Scientist: A tryptophan lies where the binder's first and last strands meet our target, an F-box family protein from asterids.

The target is: MRQYILFYRFSEVAHLHRVFWLDIGGTIGTQLLSKRTKYVVYLRFKLAEEHWGLENANAFVRFVNRVSYKEAEERASRVSLVGENVRRRNLKCPQRRVDGWMEIELGNFINDTGDDEDVEARLMEIMQLHGKGGLIVQGIEFRPE

The starting minibinder is: NAPFSVSARTPEGASSTINFPPTLADGEKLRREITDKDGNTYVVEIEARKDGDNTTYDLTISLKQ

This is the structural model for those sequences.
């Protein structure tokens, strides 16, 4: 089964030092993925020692030509990038990887036919204009189950 | 491999999108401006910082004025 990681180079990272909007996304063609395979999509990240404003965001995964951005956004999962001991219904929280990075599920899908379609994964918080910062992004992983 | 993106996007849809890894010459800083519907202008900046074999792309958004 094929794993795919967008922007995975252990020597390069994106540091969101200070932003007003959190909006991270990536797109993959399903022809790069295994047919008849469920994929779970993860953001790989770390938190800088000083970080803020990362406790609430929304995440989704969609087939671009099947589900509109607006529909996907309305159905998005609630996530926290700062999730230790957070206990809320329907809140996804991060887990530590064996390599020391964190990961959080953005969504999942089934690549049934392996046709050449686009799948978009996105993590966003654009409705609150207070600052956010201290997010270090390694990439977006498409992991087969 | 397709890049992932980070956007500075207002709720009304004005945006500045940066693909990672960004295309930057050594020492280059990427600077973009985005204006919301109320006339506020934001500066989006990316700077590469190299430390040996490691590169960190620092993204900062600030209010212009």
């Amino acid at each position: 089964m094929r794993q795919y990681i967008l922007f995975y180079r252990f020597s390069e990272v994106a540091h969101l030092h200070r932003v007003f909007w959190l909006d991270i996304g990536g797109t993959i063609g399903t022809q790069l993925l295994s047919k008849r395979t469920k994929y779970v999509v993860y953001l790989r990240f770390k938190l800088a020692e000083e970080h803020w404003g990362l406790e609430n965001a929304n995440a989704f995964v969609r087939f671009v030509n099947r589900v509109s951005y607006k529909e996907a956004e309305e159905r998005a999962s609630r996530v926290s990038l700062v999730g230790e001991n957070v206990r809320r219904r329907n809140l996804k929280c991060p887990q530590r990887r064996v390599d020391g990075w964190m990961e959080i599920e953005l969504g999942n899908f089934i690549n049934d036919t392996g046709d050449d379609e686009d799948v978009e994964a996105r993590l966003m918080e654009i409705m609150q204009l207070h600052g956010k910062g201290g997010l270090i992004v390694q990439g977006i992983e498409f992991r087969p189950e | 491999n397709a890049p992932f993106s980070v956007s500075a996007r207002t709720p009304e849809g004005a945006s500045s999108t940066i693909n990672f890894p960004p295309t930057l010459a050594d020492g280059e800083k990427l600077r973009r401006e985005i204006t919301d519907k109320d006339g506020n202008t934001y500066v989006v900046e990316i700077e590469a910082r190299k430390d040996g074999d490691n590169t960190t792309y620092d993204l900062t958004i600030s209010l212009k004025q």

Colleague: That is target Trp21, and both strands pair with the target backbone. All structures and outcomes here are computed, with no experimental confirmation.

Scientist: What's the verdict on serine in place of binder Phe4 and tyrosine in place of Arg9? Phe4 nestles among target Phe7, Ile24, Val137 and Ile140; Arg9 salt-bridges target Asp23.

Colleague: Unfavorable: far weaker predicted binding, with no reliable pose. Losing hydrophobic burial and a charge pair together probably explains it.

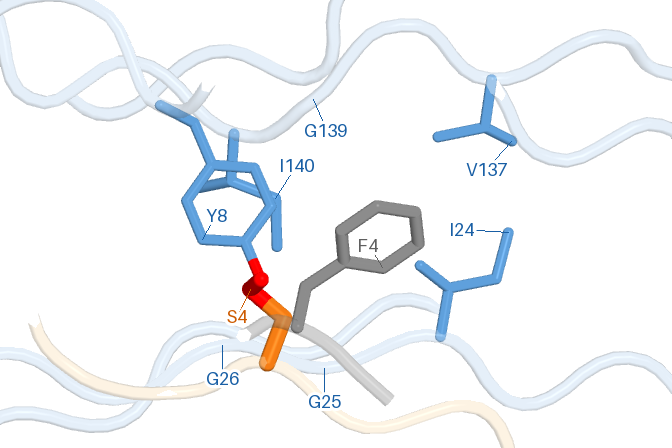
Serine in place of Phe4 near target Ile24, Val137 and Ile140, with the old side chain gray, the new orange and the target blue. Each close-up shows one of several predicted models, with close polar atoms joined by dashes; the text counts only contacts that most of the models share.

Scientist: Would serine in place of Ala2 and isoleucine in place of Leu59 improve on the incumbent? Ala2 grazes target Leu6 and Thr27; Leu59 contacts target Leu16 and Val19.

Colleague: No, a lateral change is predicted. Ser2 makes no lasting contact. Ile59 loses Val19 but retains Leu16 and its backbone pairing, which apparently suffices.

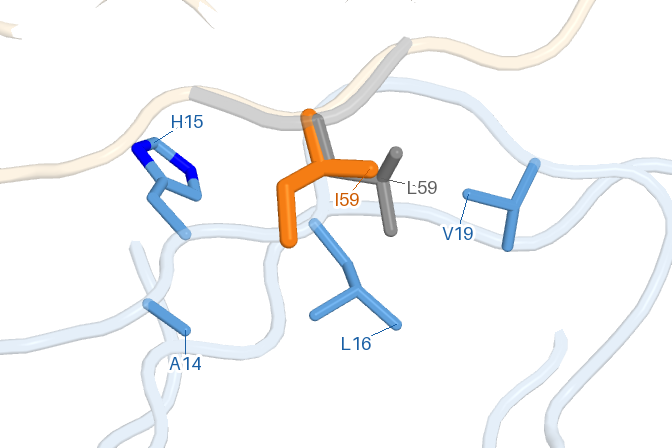
Isoleucine in place of Leu59, near target Leu16 and Val19.

Scientist: Say what leucine in place of Val6 and tyrosine in place of Arg9 do. Val6 touches target Leu16; Arg9 engages target Asp23 and Tyr69.

Colleague: They loosen the modelled interaction, leaving the pose uncertain. Tyrosine cannot form the salt bridge, though leucine may share the blame.

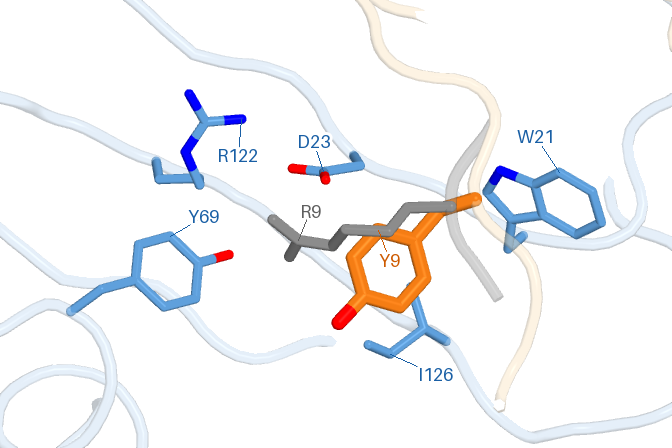
Tyrosine in place of Arg9, near target Asp23 and Tyr69.

Scientist: Is the binder less sticky with tyrosine in place of Pro21 and histidine in place of Asn54? Pro21 rests against target Phe7; Asn54 brushes target Ser11.

Colleague: Yes, predicted to be less sticky. No dependable pose shows why, but proline may help shape its loop.

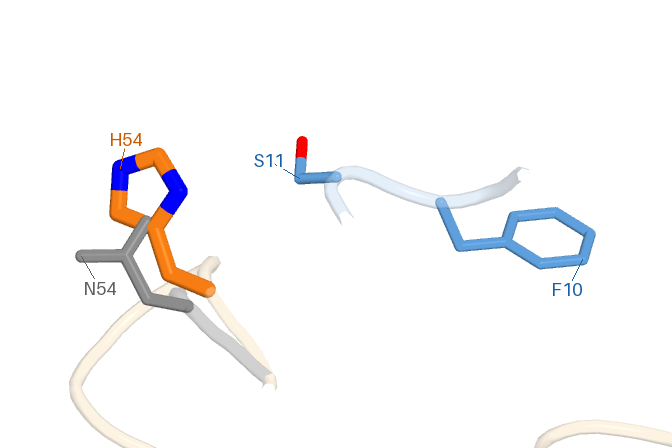
Histidine in place of Asn54, near target Phe10 and Ser11.

Scientist: What's the verdict on asparagine in place of Tyr42, which lies against target Phe20 and Trp21?

Colleague: Unfavorable: weaker predicted binding, and an unsettled pose. A small polar side chain probably cannot replace tyrosine's broad contact with those rings.

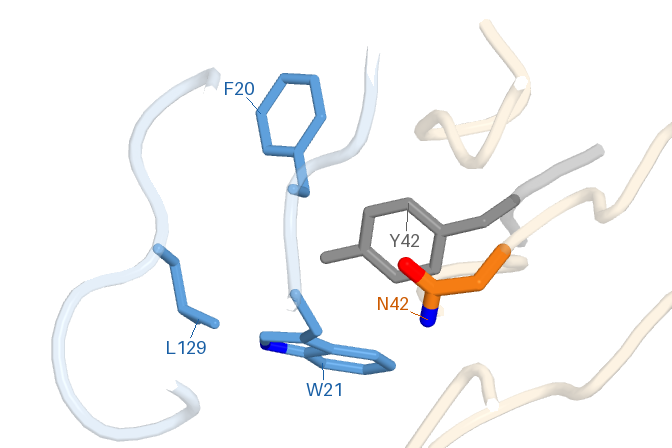
Asparagine in place of Tyr42, near target Phe20 and Trp21.

Scientist: Would valine in place of Leu59, which meets target Leu16 and Val19, be an improvement?

Colleague: No, it computes as a sideways step. Valine keeps Leu16 and the backbone bonds to target His15 and His17, so the Val19 contact seems dispensable.

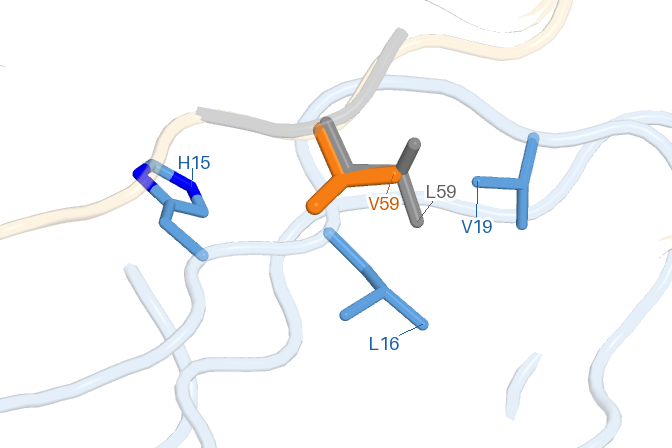
Valine in place of Leu59, near target His15, Leu16 and Val19.

Scientist: What does serine in place of Pro3 do? The proline has no persistent target contact.

Colleague: It greatly tightens the predicted interaction and becomes the incumbent. Ser3 forms a backbone hydrogen bond with target Thr27, while binder Asn1 pairs with target Gly29 and binder Ala2 meets target Tyr4. Proline lacks a backbone NH, so replacing it probably lets the strand pairing extend.

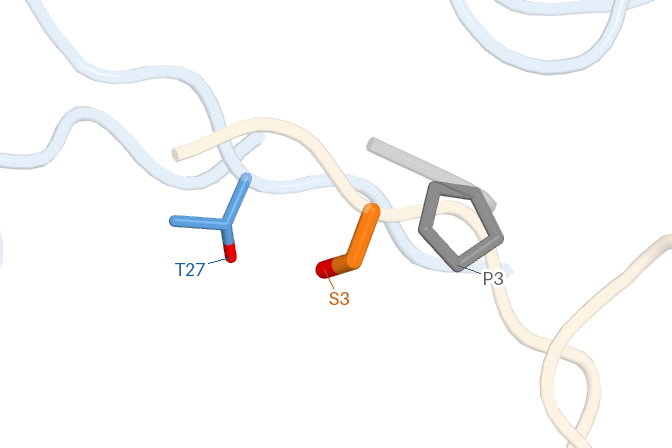
Serine in place of Pro3, near target Thr27.

Scientist: Does stickiness fall with isoleucine in place of binder Phe20 and methionine in place of Ile61? The first position contacts target Phe7 and Ala14, the second target Val19, Phe20 and Trp21.

Colleague: Yes, predicted stickiness falls sharply. Ile20 loses Ala14 and Met61 loses Trp21. Both remain hydrophobic, suggesting that shape matters, though this trial cannot separate them.

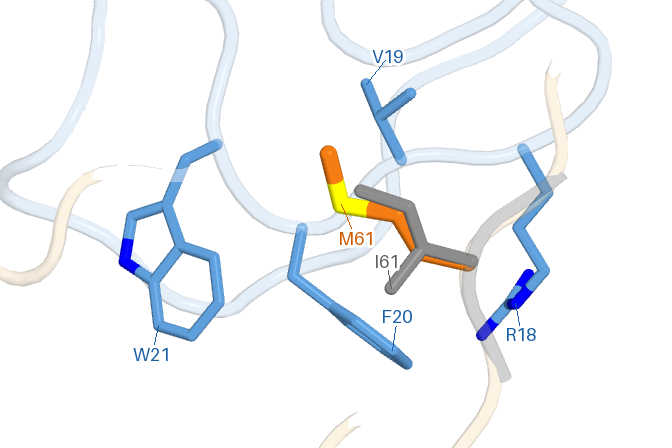
Methionine in place of Ile61, near target Val19, Phe20 and Trp21.

Scientist: Your verdict on proline in place of Ser3 and serine in place of Asn54? The old residues hydrogen-bond to target Thr27 and Ser11, respectively.

Colleague: Unfavorable: much weaker computed binding. Ser54 only skims Ser11, and the backbone bonds to target Thr27 and Gly29 vanish, consistent with proline interrupting the pairing.

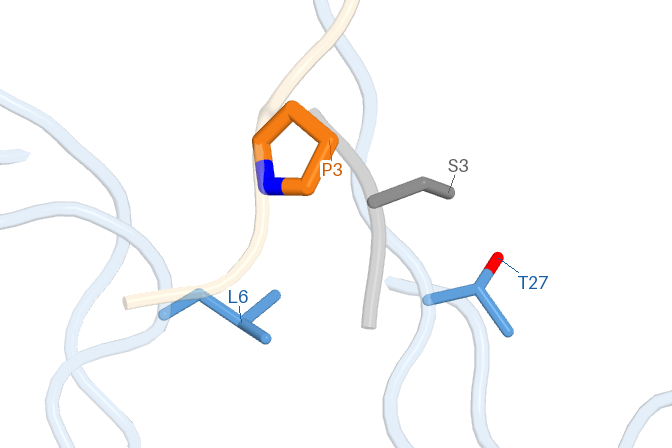
Proline in place of Ser3, near target Leu6 and Thr27.

Scientist: Would isoleucine in place of both Val6 and Leu59 beat the incumbent? Val6 touches target Leu16; Leu59 now just pairs with target His15 and His17.

Colleague: Yes, a predicted improvement, and both carry forward. Ile59 adds packing against Leu16, while Ile6 makes only glancing contacts. Isoleucine's branching suits strands, which may help, but neither mutation earns the credit alone.

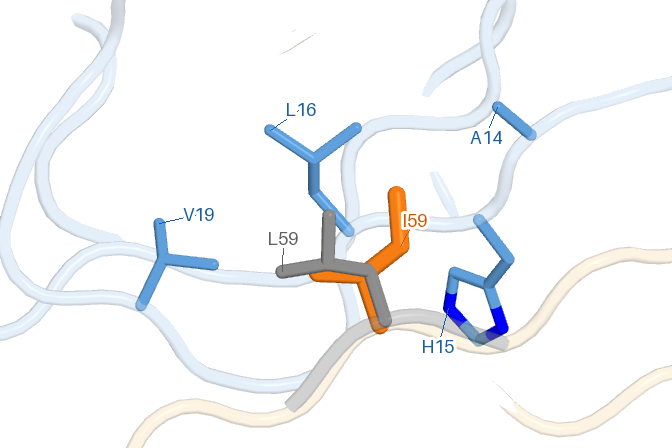
Isoleucine in place of Leu59, near target Ala14 and Leu16.

Scientist: Say what leucine in place of both binder Phe20 and Ile59 does. The ring meets target Phe7 and Ala14; Ile59 meets target Leu16.

Colleague: It loosens the modelled interaction. Leu20 keeps only Phe7, and Leu59 only its backbone bonds. Thinner hydrophobic packing is the likely cause.

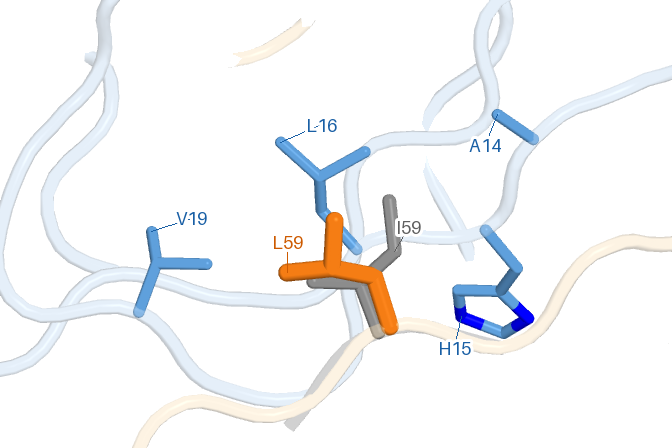
Leucine in place of Ile59, near target Ala14 and Leu16.

Scientist: Is it less sticky with isoleucine in place of Asn1 and histidine in place of Asn54? Those asparagines hydrogen-bond to target Asp118 and Ser11, respectively.

Colleague: Yes, far less sticky in the prediction. Ile1 still pairs with target Gly29 and His54 still touches Ser11, but the bonds you mention disappear, plausibly explaining the drop.

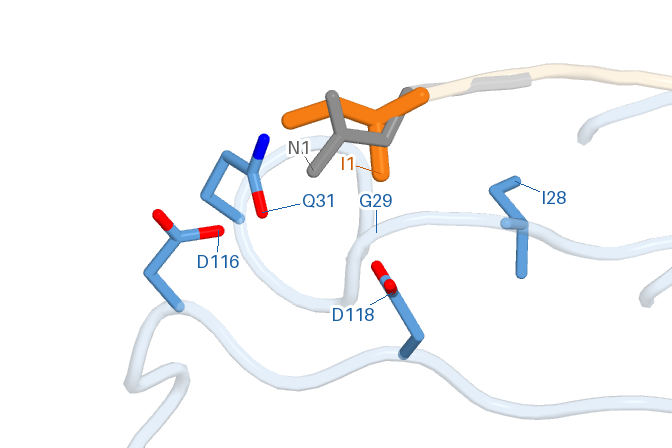
Isoleucine in place of Asn1, near target Gly29 and Asp118.

Scientist: What's the verdict on alanine in place of Pro11 and glutamate in place of Pro21? Pro11 contacts target Met127; Pro21 contacts target Phe7 and Glu12.

Colleague: Unfavorable: far weaker expected binding, without a trustworthy pose. The binder's loops may slacken, and target Glu12 may repel the new glutamate.

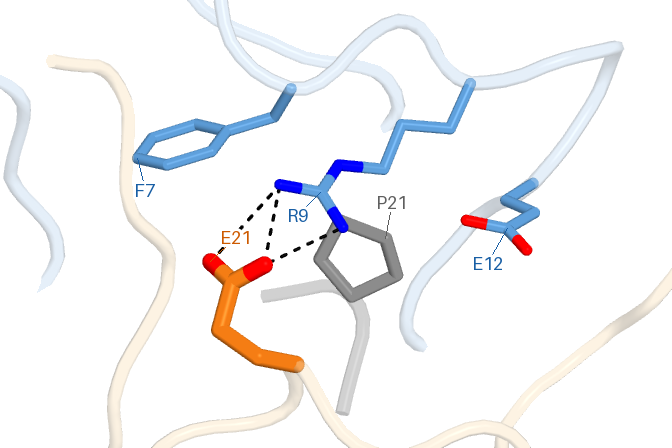
Glutamate in place of Pro21, near target Phe7 and Glu12.

Scientist: Would valine in place of Asp58 and glutamate in place of Ile61 improve our hit? Asp58 hydrogen-bonds to target His15; Ile61 lies against target Val19, Phe20 and Trp21.

Colleague: Yes, predicted binding improves, making this the incumbent. Val58 merely grazes target His15 and His17. Glu61 preserves the packing and adds hydrogen bonds to the backbone of target Phe20 and Trp21. Its carbon stem probably fits the loop while its carboxylate accepts bonds from backbone NH groups.

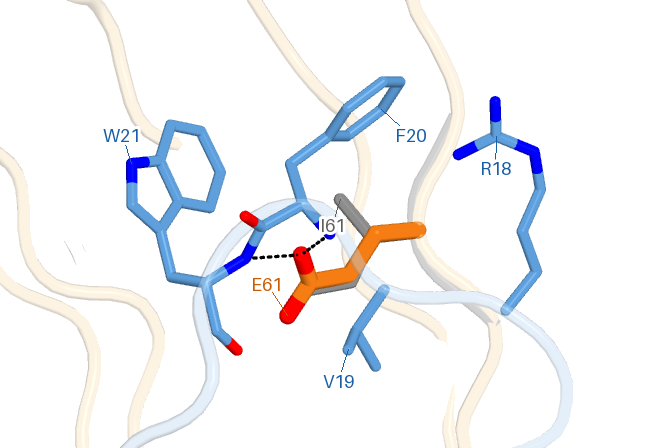
Glutamate in place of Ile61, near target Val19, Phe20 and Trp21.

Scientist: What do proline in place of Ala2 and aspartate in place of Val58 do? Ala2 contacts target Tyr4; Val58 skims target His15 and His17.

Colleague: Nothing notable; the predicted interaction holds, and the incumbent stays. Pro2 adds target Leu32 and Asp58 bonds to His17, while binder Asn1 loses target Gly29. That hints that Glu61 matters more than Val58, though these mutations could offset each other.

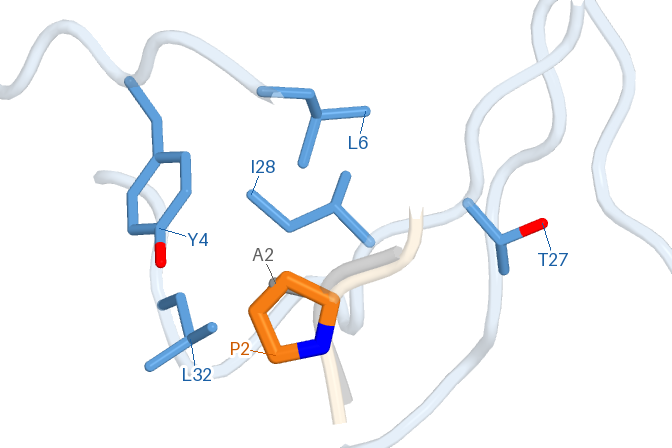
Proline in place of Ala2, near target Tyr4 and Leu32.

Scientist: Does stickiness drop with histidine in place of Ile6 and glycine in place of Ser62? Ile6 now rests on target Leu16; Ser62 brushes target Phe20.

Colleague: Yes, modelled stickiness drops. His6 trades Leu16 for a hydrogen bond to target Asp23's backbone, and Gly62 still brushes Phe20. Lost packing or a floppier strand could be responsible.

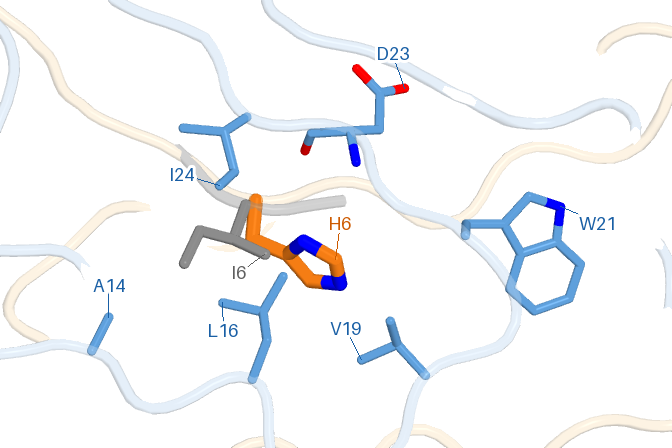
Histidine in place of Ile6, near target Leu16 and Asp23.

Scientist: And the verdict on tryptophan in place of Phe4 and arginine in place of Leu63? Phe4 sits among target Leu6, Phe7, Ile24, Val137 and Ile140; Leu63 grazes target Phe20.

Colleague: Unfavorable: weaker predicted binding. Trp4 loses Ile140, while Arg63 stays peripheral. The larger ring may fit poorly, but arginine could contribute.

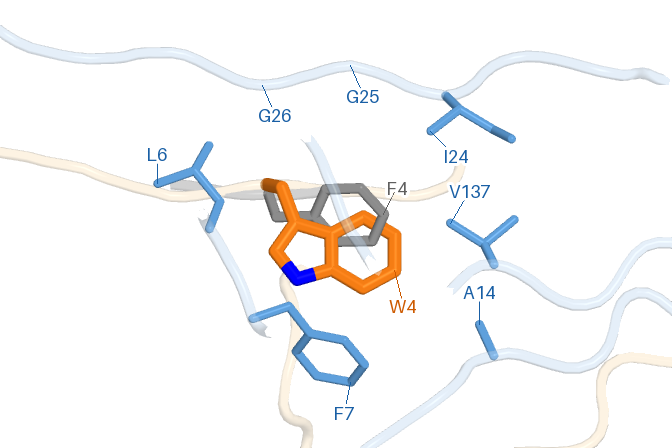
Tryptophan in place of Phe4, near target Phe7, Ile24 and Val137.

Scientist: Which design is best overall?

Colleague: The one carrying Ser3, Ile6, Val58, Ile59 and Glu61, predicted to bind far better than the start, with a confidently modelled interface: NASFSISARTPEGASSTINFPPTLADGEKLRREITDKDGNTYVVEIEARKDGDNTTYVITESLKQ

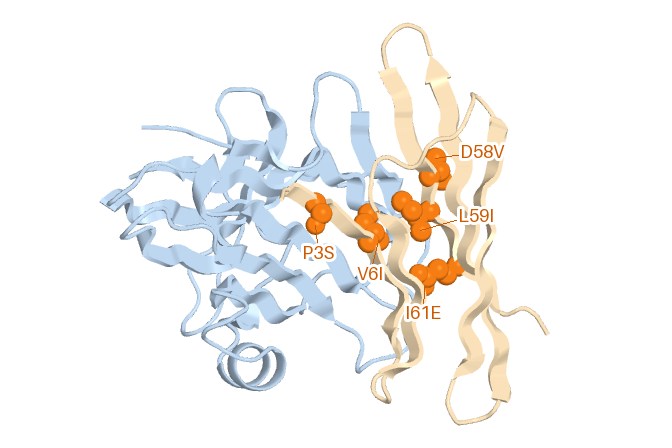
The final complex, with the target pale blue, the binder pale orange and side chains that differ from the start as orange spheres.

Scientist: What does this target want from a binder?

Colleague: The predictions favor uninterrupted backbone pairing along the binder's first and last strands, with serine rather than proline at position 3. They favor Phe4 in the hydrophobic patch around target Ile24, isoleucines at 6 and 59 beside target Leu16, and aromatic Tyr42 against target Phe20 and Trp21. Binder Phe20 seems to suit target Phe7 and Ala14.

The preferred polar residues are Arg9 facing target Asp23, Asn54 at target Ser11, and Glu61 reaching the target loop's backbone, plus Asn1 at the binder's tip. The predictions discourage shrinking the binder's interface rings, enlarging Phe4 or replacing loop prolines 11 and 21. Evidence is clearest at positions 3 and 42; the other preferences are inferred from paired mutations.